Scientist: The binder covers a mostly helical surface of twitching motility protein PilT from Bacteroidota, where hydrophobic side chains lie among acidic ones.

The target is: MSHAFVDTNILIDLIADRKPFSRFAVELFEKAETNTVKLYTSSHSFATTHYLMKKYTGEKELRALLSDLLYFITIIPVDLNVIQKSLRSSYKDFEDAIQIMAAQSVSKISYLITRNIKDFRDCPIEVVAPDEFCSRVK

The starting nanobody is: EVQLVESGGGLVQPGGSLRLSCAASGFTFSQYFMSWVRQAPGKGLEWIGRIFKDGTTDYNPSLKSLVTISRDNSKNTLYLQMNSLRAEDTATYYCARLIMRLFPIGYWGQGTTVTVSS

Predicted complex (target, then binder):
């Protein structure tokens, strides 16, 4: 069973139904539903998703949608160690650094799933687009 | 291919009871959450509830006292039991396989119509 970290943008693709990408996000989460993959995101990534979506979605509806995601995705806490490693890193985008360091804190995580491959170029975890990842795991 | 077929709709008197069925095919039924959703004439979609893989249920609070969702994995069938029906429960009732409540991306049946009328 593959273990994969899911970038904030994939969560937004799903919640905002951003076509054509939302169908790949749905497929990814269905693979988690059937235990084909185990999905992770960080507590910071989850909070950022709420922040970015709150101006487009009513608060009650948004919290219901985010609660539903917790059936499929494991939240990695962003603790002092993750923050310290992120601050010391050379990644230009600090939120990406937090996601990378959170993913690295779970040794089983072998993939980071994102549409923004270039933003994660120096990541030691294999970076894969969601459509490519879904095609690899049956 | 995924198929969901509802049945058991019809005319029922106020105060009556009705059980709807949904026959599922084209996927491993026991591995998925299953949902019921309804749409009254001229209204939007209303989430009724869902049943998890282990048989536990989660209901719309406004409907919780009126409905019971169950599943029979050996028959690939989802059920909705409705009691004490009122005219306002007149709607088309849909069986659905959804990741999130009321999310349009998923698999939907064609629906079965329930009319509550004297």
């Amino acid at each position: 069973m593959s273990h994969a970290f899911v970038d904030t943008n994939i969560l937004i693709d799903l919640i905002a139904d951003r076509k054509p990408f939302s169908r790949f996000a749905v497929e990814l989460f269905e693979k988690a539903e059937t235990n084909t993959v185990k999905l992770y995101t960080s507590s910071h990534s989850f909070a950022t998703t709420h922040y970015l979506m709150k101006k487009y979605t009513g608060e009650k509806e948004l919290r219901a949608l985010l609660s539903d995601l917790l059936y499929f995705i494991t939240i990695i806490p962003v603790d002092l160690n993750v923050i310290q490693k992120s601050l010391r890193s050379s990644y230009k985008d600090f939120e990406d650094a937090i996601q990378i360091m959170a993913a690295q804190s779970v040794s089983k995580i072998s993939y980071l799933i994102t549409r923004n491959i270039k933003d994660f170029r120096d990541c030691p975890i294999e970076v894969v687009a969601p459509d490519e990842f879904c095609s690899r795991v049956k | 291919e995924v198929q969901l077929v509802e049945s058991g709709g019809g005319l029922v008197q106020p105060g009556g009871s009705l059980r709807l069925s949904c026959a599922a095919s084209g996927f491993t039924f026991s591995q998925y959450f299953m949902s019921w959703v309804r749409q009254a004439p001229g209204k939007g979609l209303e989430w009724i509830g869902r049943i998890f893989k282990d048989g536990t249920t989660d209901y719309n609070p406004s409907l919780k006292s009126l409905v019971t969702i169950s599943r029979d994995n050996s028959k690939n069938t989802l059920y909705l039991q409705m009691n004490s029906l009122r005219a306002e429960d007149t709607a088309t009732y849909y069986c659905a396989r959804l990741i999130m409540r009321l999310f349009p991306i998923g698999y939907w049946g064609q629906g079965t119509t329930v009319t509550v009328s004297s």

Colleague: Numbering runs sequentially along each chain, without an antibody scheme. All structures and outcomes here are computed, with no experiment behind them. Each design edits the incumbent, the best so far.

Scientist: Binder F52, in CDR2, rests against target Y71. Would you expect F52->W to help engagement?

Colleague: No, it is predicted to hinder it. Tryptophan still meets Y71, but binder F33 loses that contact and binder F103 loses target D17. The larger ring may crowd its neighbours.

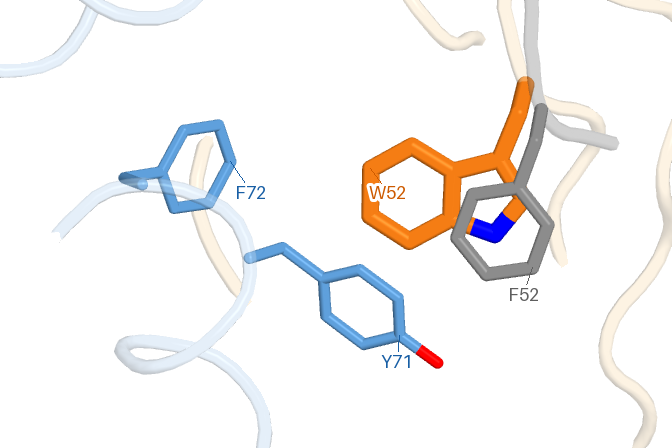
F52->W beside target Y71 and F72, with the old side chain gray, the new one orange and target residues blue. Only one of the repeated predictions is pictured each time, with dashes for its possible hydrogen bonds; the discussion ignores those that don't recur across predictions.

Scientist: Binder F33, in CDR1, contacts target Y71 and F72, and its backbone hydrogen-bonds to E33. Binder F103, in CDR3, touches target L14 and D17. Do F33->Q and F103->L damage the interface?

Colleague: No, predicted binding holds, and the incumbent stays. Q33 keeps only the backbone bond, and L103 only L14. The contacts don't explain why these losses are tolerated.

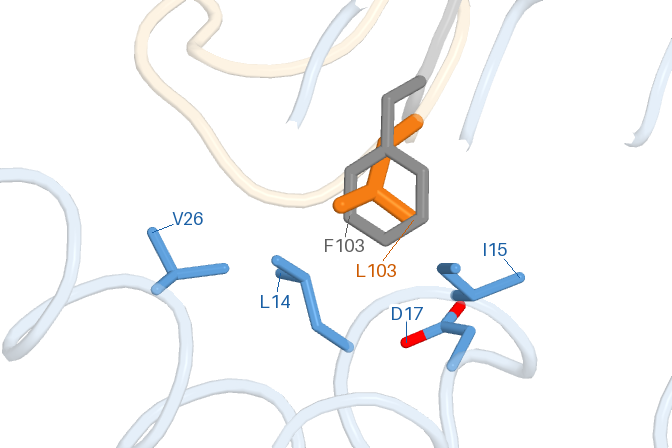
F103->L near target L14, I15, D17 and V26.

Scientist: Binder I105, in CDR3, lies against target D17, S22 and V26. What does I105->L, with F33->H and F103->S, do to affinity?

Colleague: It raises predicted affinity, so all three carry forward. L105 keeps those partners, H33 contacts target E33 and F72 but loses Y71, and S103 has no lasting contact. Binder M100 gains target I15, perhaps because the loop settles better, though no single edit can take credit.

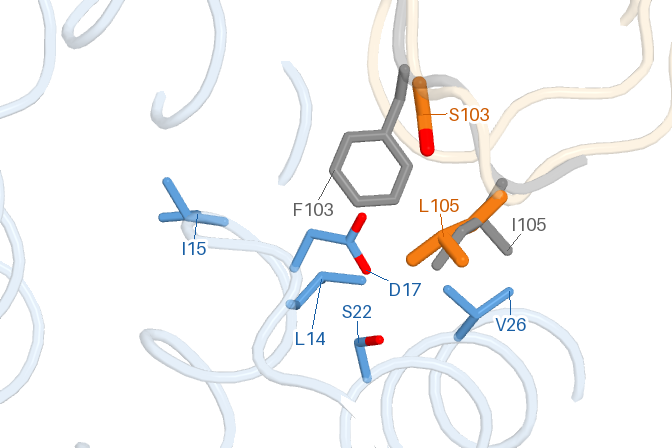
I105->L and F103->S near target L14, I15, D17, S22 and V26.

Scientist: With H33 on target E33 and F72, and L105 on target D17, S22 and V26, would ordering the reversions H33->F and L105->I give me a better binder?

Colleague: Yes, a better one in prediction, and the new incumbent. F33 regains target Y71, while I105 keeps the same partners. Only F103->S now differs from the start, which isolates its benefit. Removing that ring may let CDR3 seat more closely.

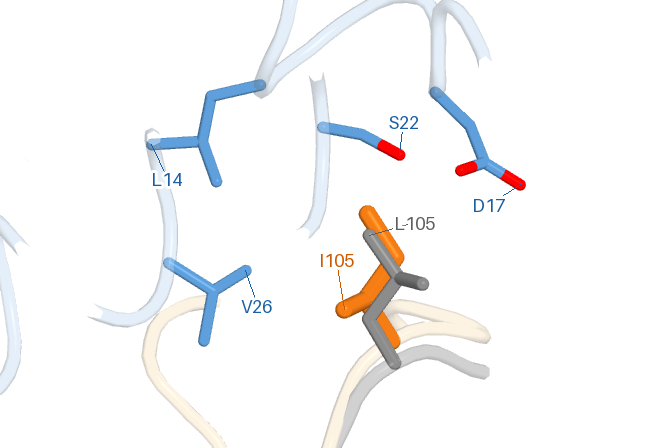
L105->I near target L14, D17, S22 and V26.

Scientist: Binder F52 touches target Y71. In CDR3, I99 touches target F29, E30 and F72, while M100 touches target L14, I15, L65, D68 and L69. Do F52->A, I99->L and M100->I push affinity up or down?

Colleague: Neither, the predictions suggest, so the incumbent stays. A52 loses Y71, L99 trades E30 for L14, and I100 keeps only L65 and D68. Gains and losses may cancel.

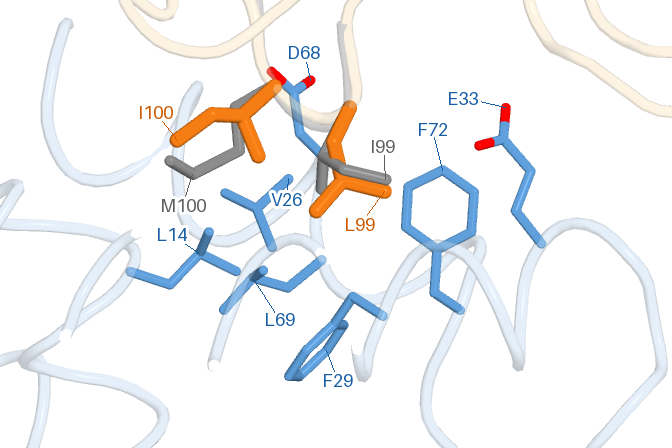
I99->L and M100->I near target L14, F29, D68, L69 and F72.

Scientist: Binder Q31 touches target T34, binder F33 spans target E33, Y71 and F72, and binder L98 has no stable partner. Should Q31->D, F33->H and L98->K help engagement?

Colleague: No, they are expected to hinder it greatly. D31 only grazes E33 and T34, H33 loses Y71, K98 finds no partner, and binder M100 loses target I15. Aspartate near acidic E33 may be repelled, and lysine may disturb CDR3.

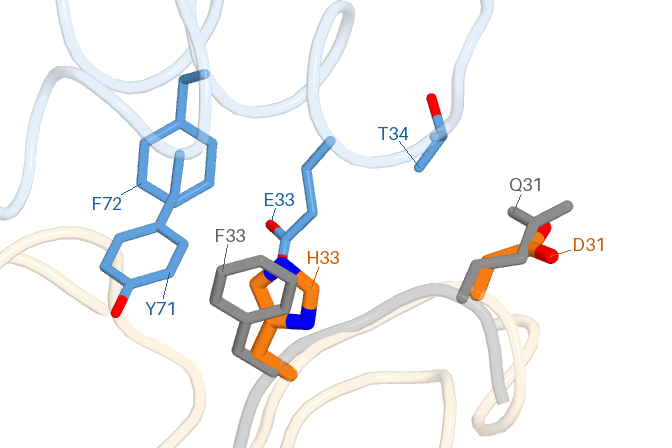
F33->H and Q31->D near target E33, T34, Y71 and F72.

Scientist: Binder R101, in CDR3, lies against target A64 and D68, holding D68 by a salt bridge and a backbone hydrogen bond. Does R101->G, with F33->L and I105->M, damage the interface?

Colleague: Yes, predicted binding suffers badly. G101 and L33 keep only their backbone bonds, while M105 trades target D17 for R23. Losing both the charge pair and the aromatic packing probably matters.

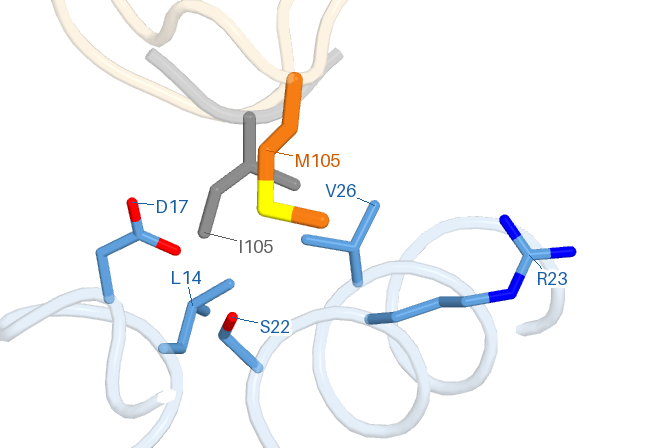
I105->M near target D17, S22, R23 and V26.

Scientist: Binder F52 leans on target Y71, which binder D58 just brushes, and binder I105 covers target D17, S22 and V26. What do F52->Y, D58->I and I105->W do to affinity?

Colleague: They sharply reduce computed affinity. Y52 keeps Y71, and I58 has no lasting contact. W105 hydrogen-bonds to D17 and S22 and touches target K19, R23 and V26, but binder M100 loses target I15 and D68. The added bulk may displace CDR3.

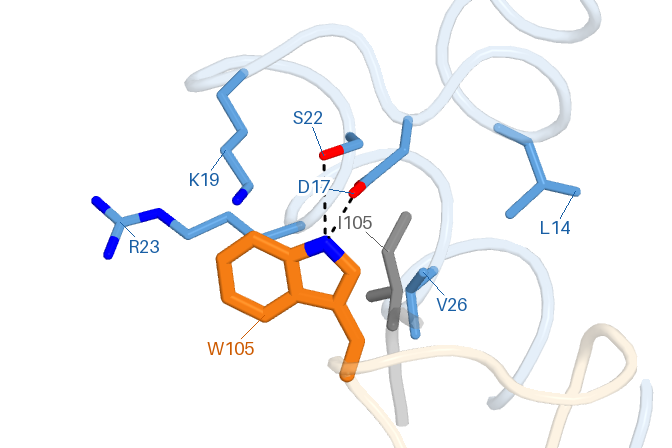
I105->W near target D17, K19, S22, R23 and V26.

Scientist: Binder R50, in CDR2, forms a salt bridge with target D68 and touches Y71. Would ordering R50->N give me a better binder?

Colleague: No, a far worse one is predicted. N50 hardly reaches D68, and binder F33 loses its packing against target E33. This acidic spot apparently needs arginine's length and charge.

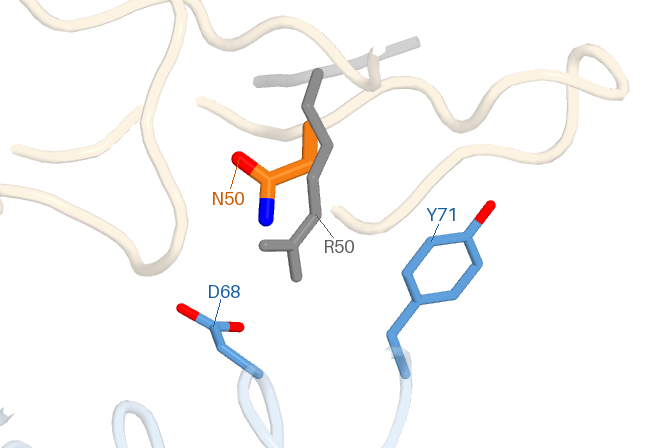
R50->N near target D68 and Y71.

Scientist: Binder F33 sits against target E33, Y71 and F72, and binder R101 pairs with target D68. Do F33->Y and R101->Y move affinity up or down?

Colleague: Far down, in prediction. The binder cannot be placed reliably, so its new contacts are unknown. Removing the charge facing D68 is a plausible cause, but the added hydroxyl at 33 could contribute.

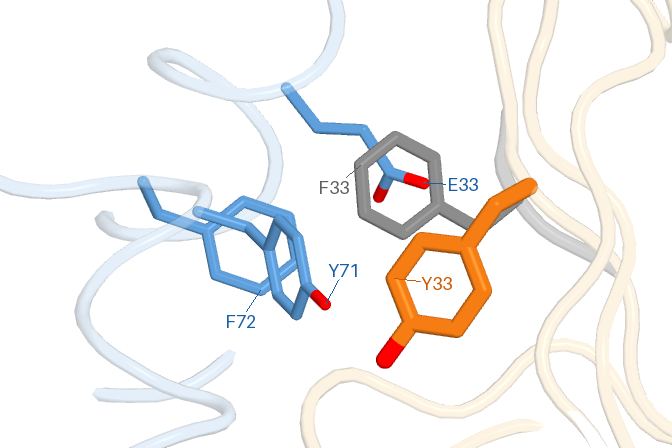
F33->Y, laid onto the earlier design's pose, near target E33, Y71 and F72.

Scientist: Binder R97, in CDR3, forms a salt bridge with target E30, and binder I105 meets target D17, S22 and V26. Would you expect R97->N and I105->L to help?

Colleague: No, modelled engagement is much poorer, with no dependable placement. Leucine at 105 appears in an earlier incumbent, so suspicion falls mainly on losing the salt bridge.

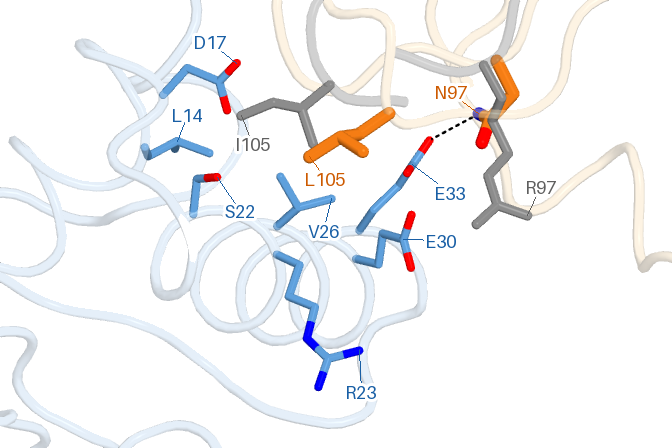
I105->L and R97->N near target D17, S22, V26 and E30.

Scientist: Back to binder F52, against target Y71. Does F52->L damage the interface?

Colleague: No, it benefits predicted binding, and this design becomes the incumbent. L52 keeps Y71, and binder D58 gains a hydrogen bond to that tyrosine. Leucine may preserve the hydrophobic contact while leaving room for the bond.

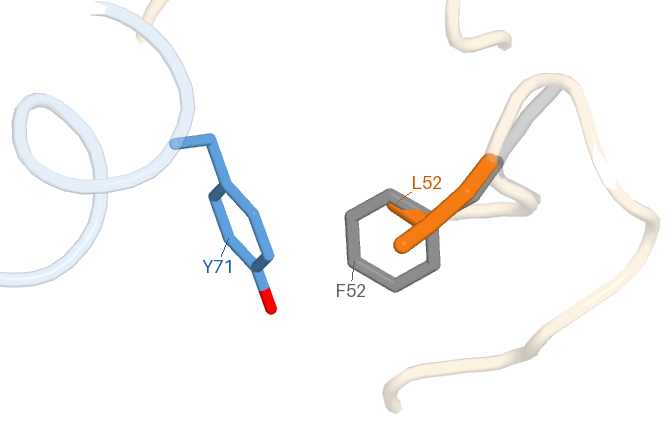
F52->L beside target Y71.

Scientist: Binder F33 still nestles against target E33, Y71 and F72. What does F33->N do to affinity?

Colleague: It greatly reduces predicted affinity. Only the backbone bond to E33 survives, suggesting that the ring's packing matters. The similar loss with glutamine may be offset by its companion edit, F103->L.

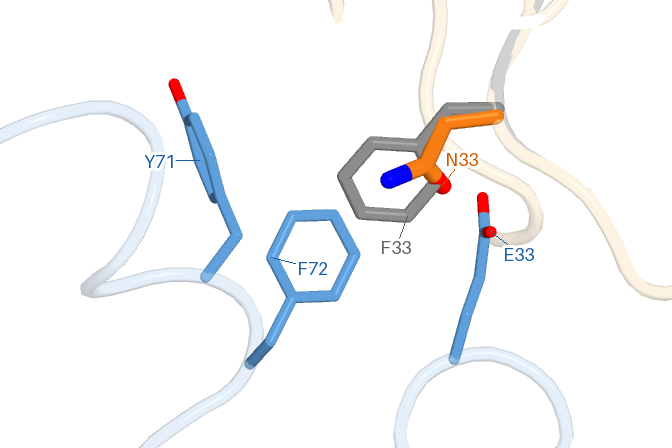
F33->N near target E33, Y71 and F72.

Scientist: Binder P104, in CDR3, only skims target D17. Would ordering P104->Y improve on the incumbent?

Colleague: No, it is predicted to be far worse. Y104 finds no stable partner. Binder L102 gains target E61, but binder D58 loses its bond to target Y71. Proline's rigidity probably holds the loop in shape.

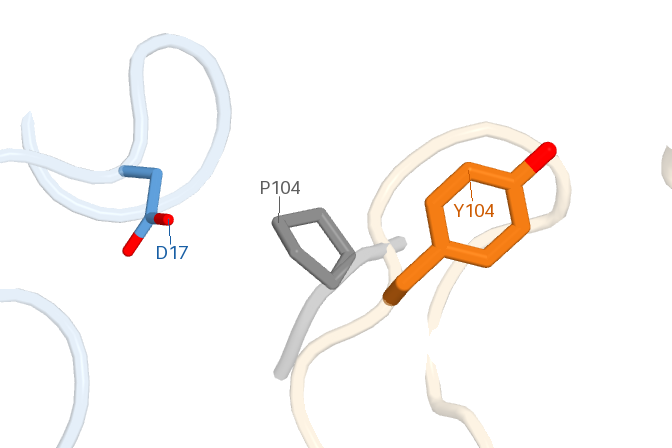
P104->Y near target D17.

Scientist: Binder D58, in CDR2, hydrogen-bonds to target Y71. Does D58->Y push affinity up or down?

Colleague: Steeply down, as computed. Y58 rests against Y71 without the bond, binder I99 gains target L14, and binder M100 loses target I15. A bulky ring seems a poor substitute for that short polar link.

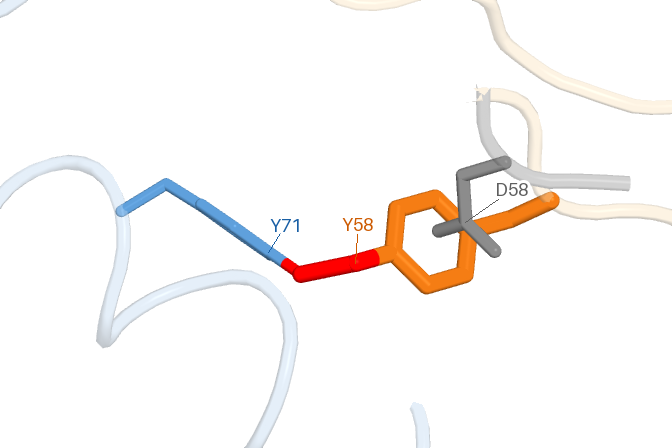
D58->Y beside target Y71.

Scientist: Binder D58 has that same bond, binder M100 sits among target L14, I15, L65, D68 and L69, and binder L102 lacks a lasting contact. Should D58->K, M100->L and L102->N help engagement?

Colleague: No, they are expected to hinder it. K58 merely brushes Y71, L100 loses D68, and N102 remains unengaged. The missing hydrogen bond may contribute, though the edits cannot be separated.

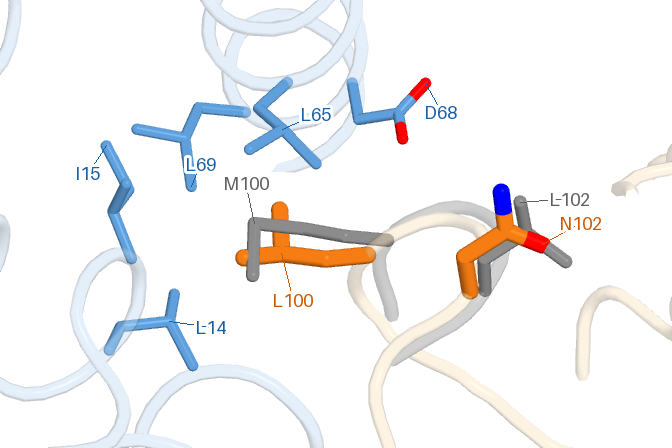
M100->L and L102->N near target L14, I15, L65, D68 and L69.

Scientist: Binder Y32 touches target E33 and T34, binder I99 meets target F29, E30 and F72, and binder R101 pairs with target D68. Do Y32->F, I99->V and R101->S damage the interface?

Colleague: Yes, predicted binding suffers severely. F32 keeps its partners, V99 loses F29, and S101 hydrogen-bonds to D68 without a salt bridge. Binder D58 also loses its bond to target Y71. Lost charge and thinner packing are likely causes.

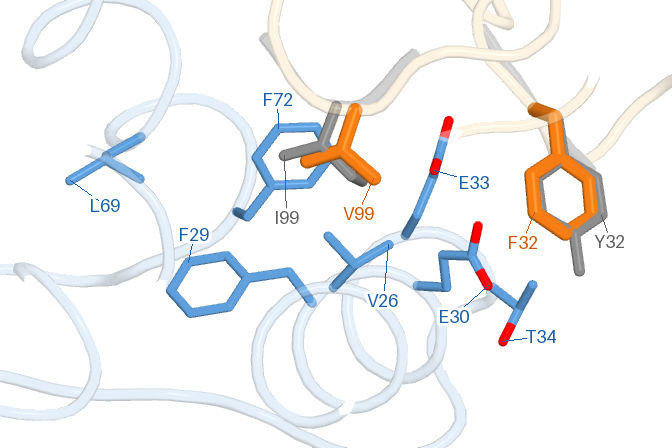
I99->V and Y32->F near target F29, E30, E33, T34 and F72.

Scientist: Which design is best overall?

Colleague: The incumbent carrying F52->L and F103->S. It is predicted to bind far better than the start, with a confidently modelled interface.

Its sequence is: EVQLVESGGGLVQPGGSLRLSCAASGFTFSQYFMSWVRQAPGKGLEWIGRILKDGTTDYNPSLKSLVTISRDNSKNTLYLQMNSLRAEDTATYYCARLIMRLSPIGYWGQGTTVTVSS

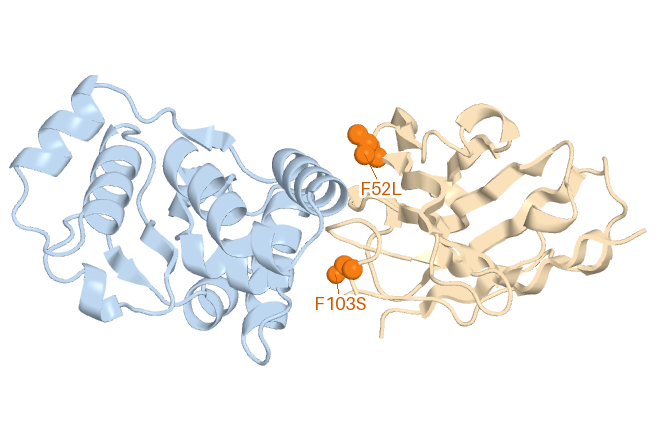
The final complex, with the target pale blue, the binder pale orange and the side chains changed by F52->L and F103->S as orange spheres.

Scientist: So what does this target want from a binder?

Colleague: The predictions favor hydrophobic packing flanked by salt bridges. Binder F33 supplies a ring against target Y71 and F72, while binder I99, M100 and I105 supply nonaromatic hydrophobic chains around target F29, L14 and V26, respectively. Long, positive side chains suit the acids: binder R50 and R101 for target D68, and binder R97 for target E30. Of those arginines, only R50 is tested alone.

They also favor leucine at binder 52 and aspartate at 58 around target Y71, a small serine at binder 103, and proline at 104. Avoid removing the arginines, putting a small polar residue at 33, or placing bulky rings at 52, 58, 103 or 104, and possibly 105. A side chain that touches more of the target does not necessarily improve predicted binding.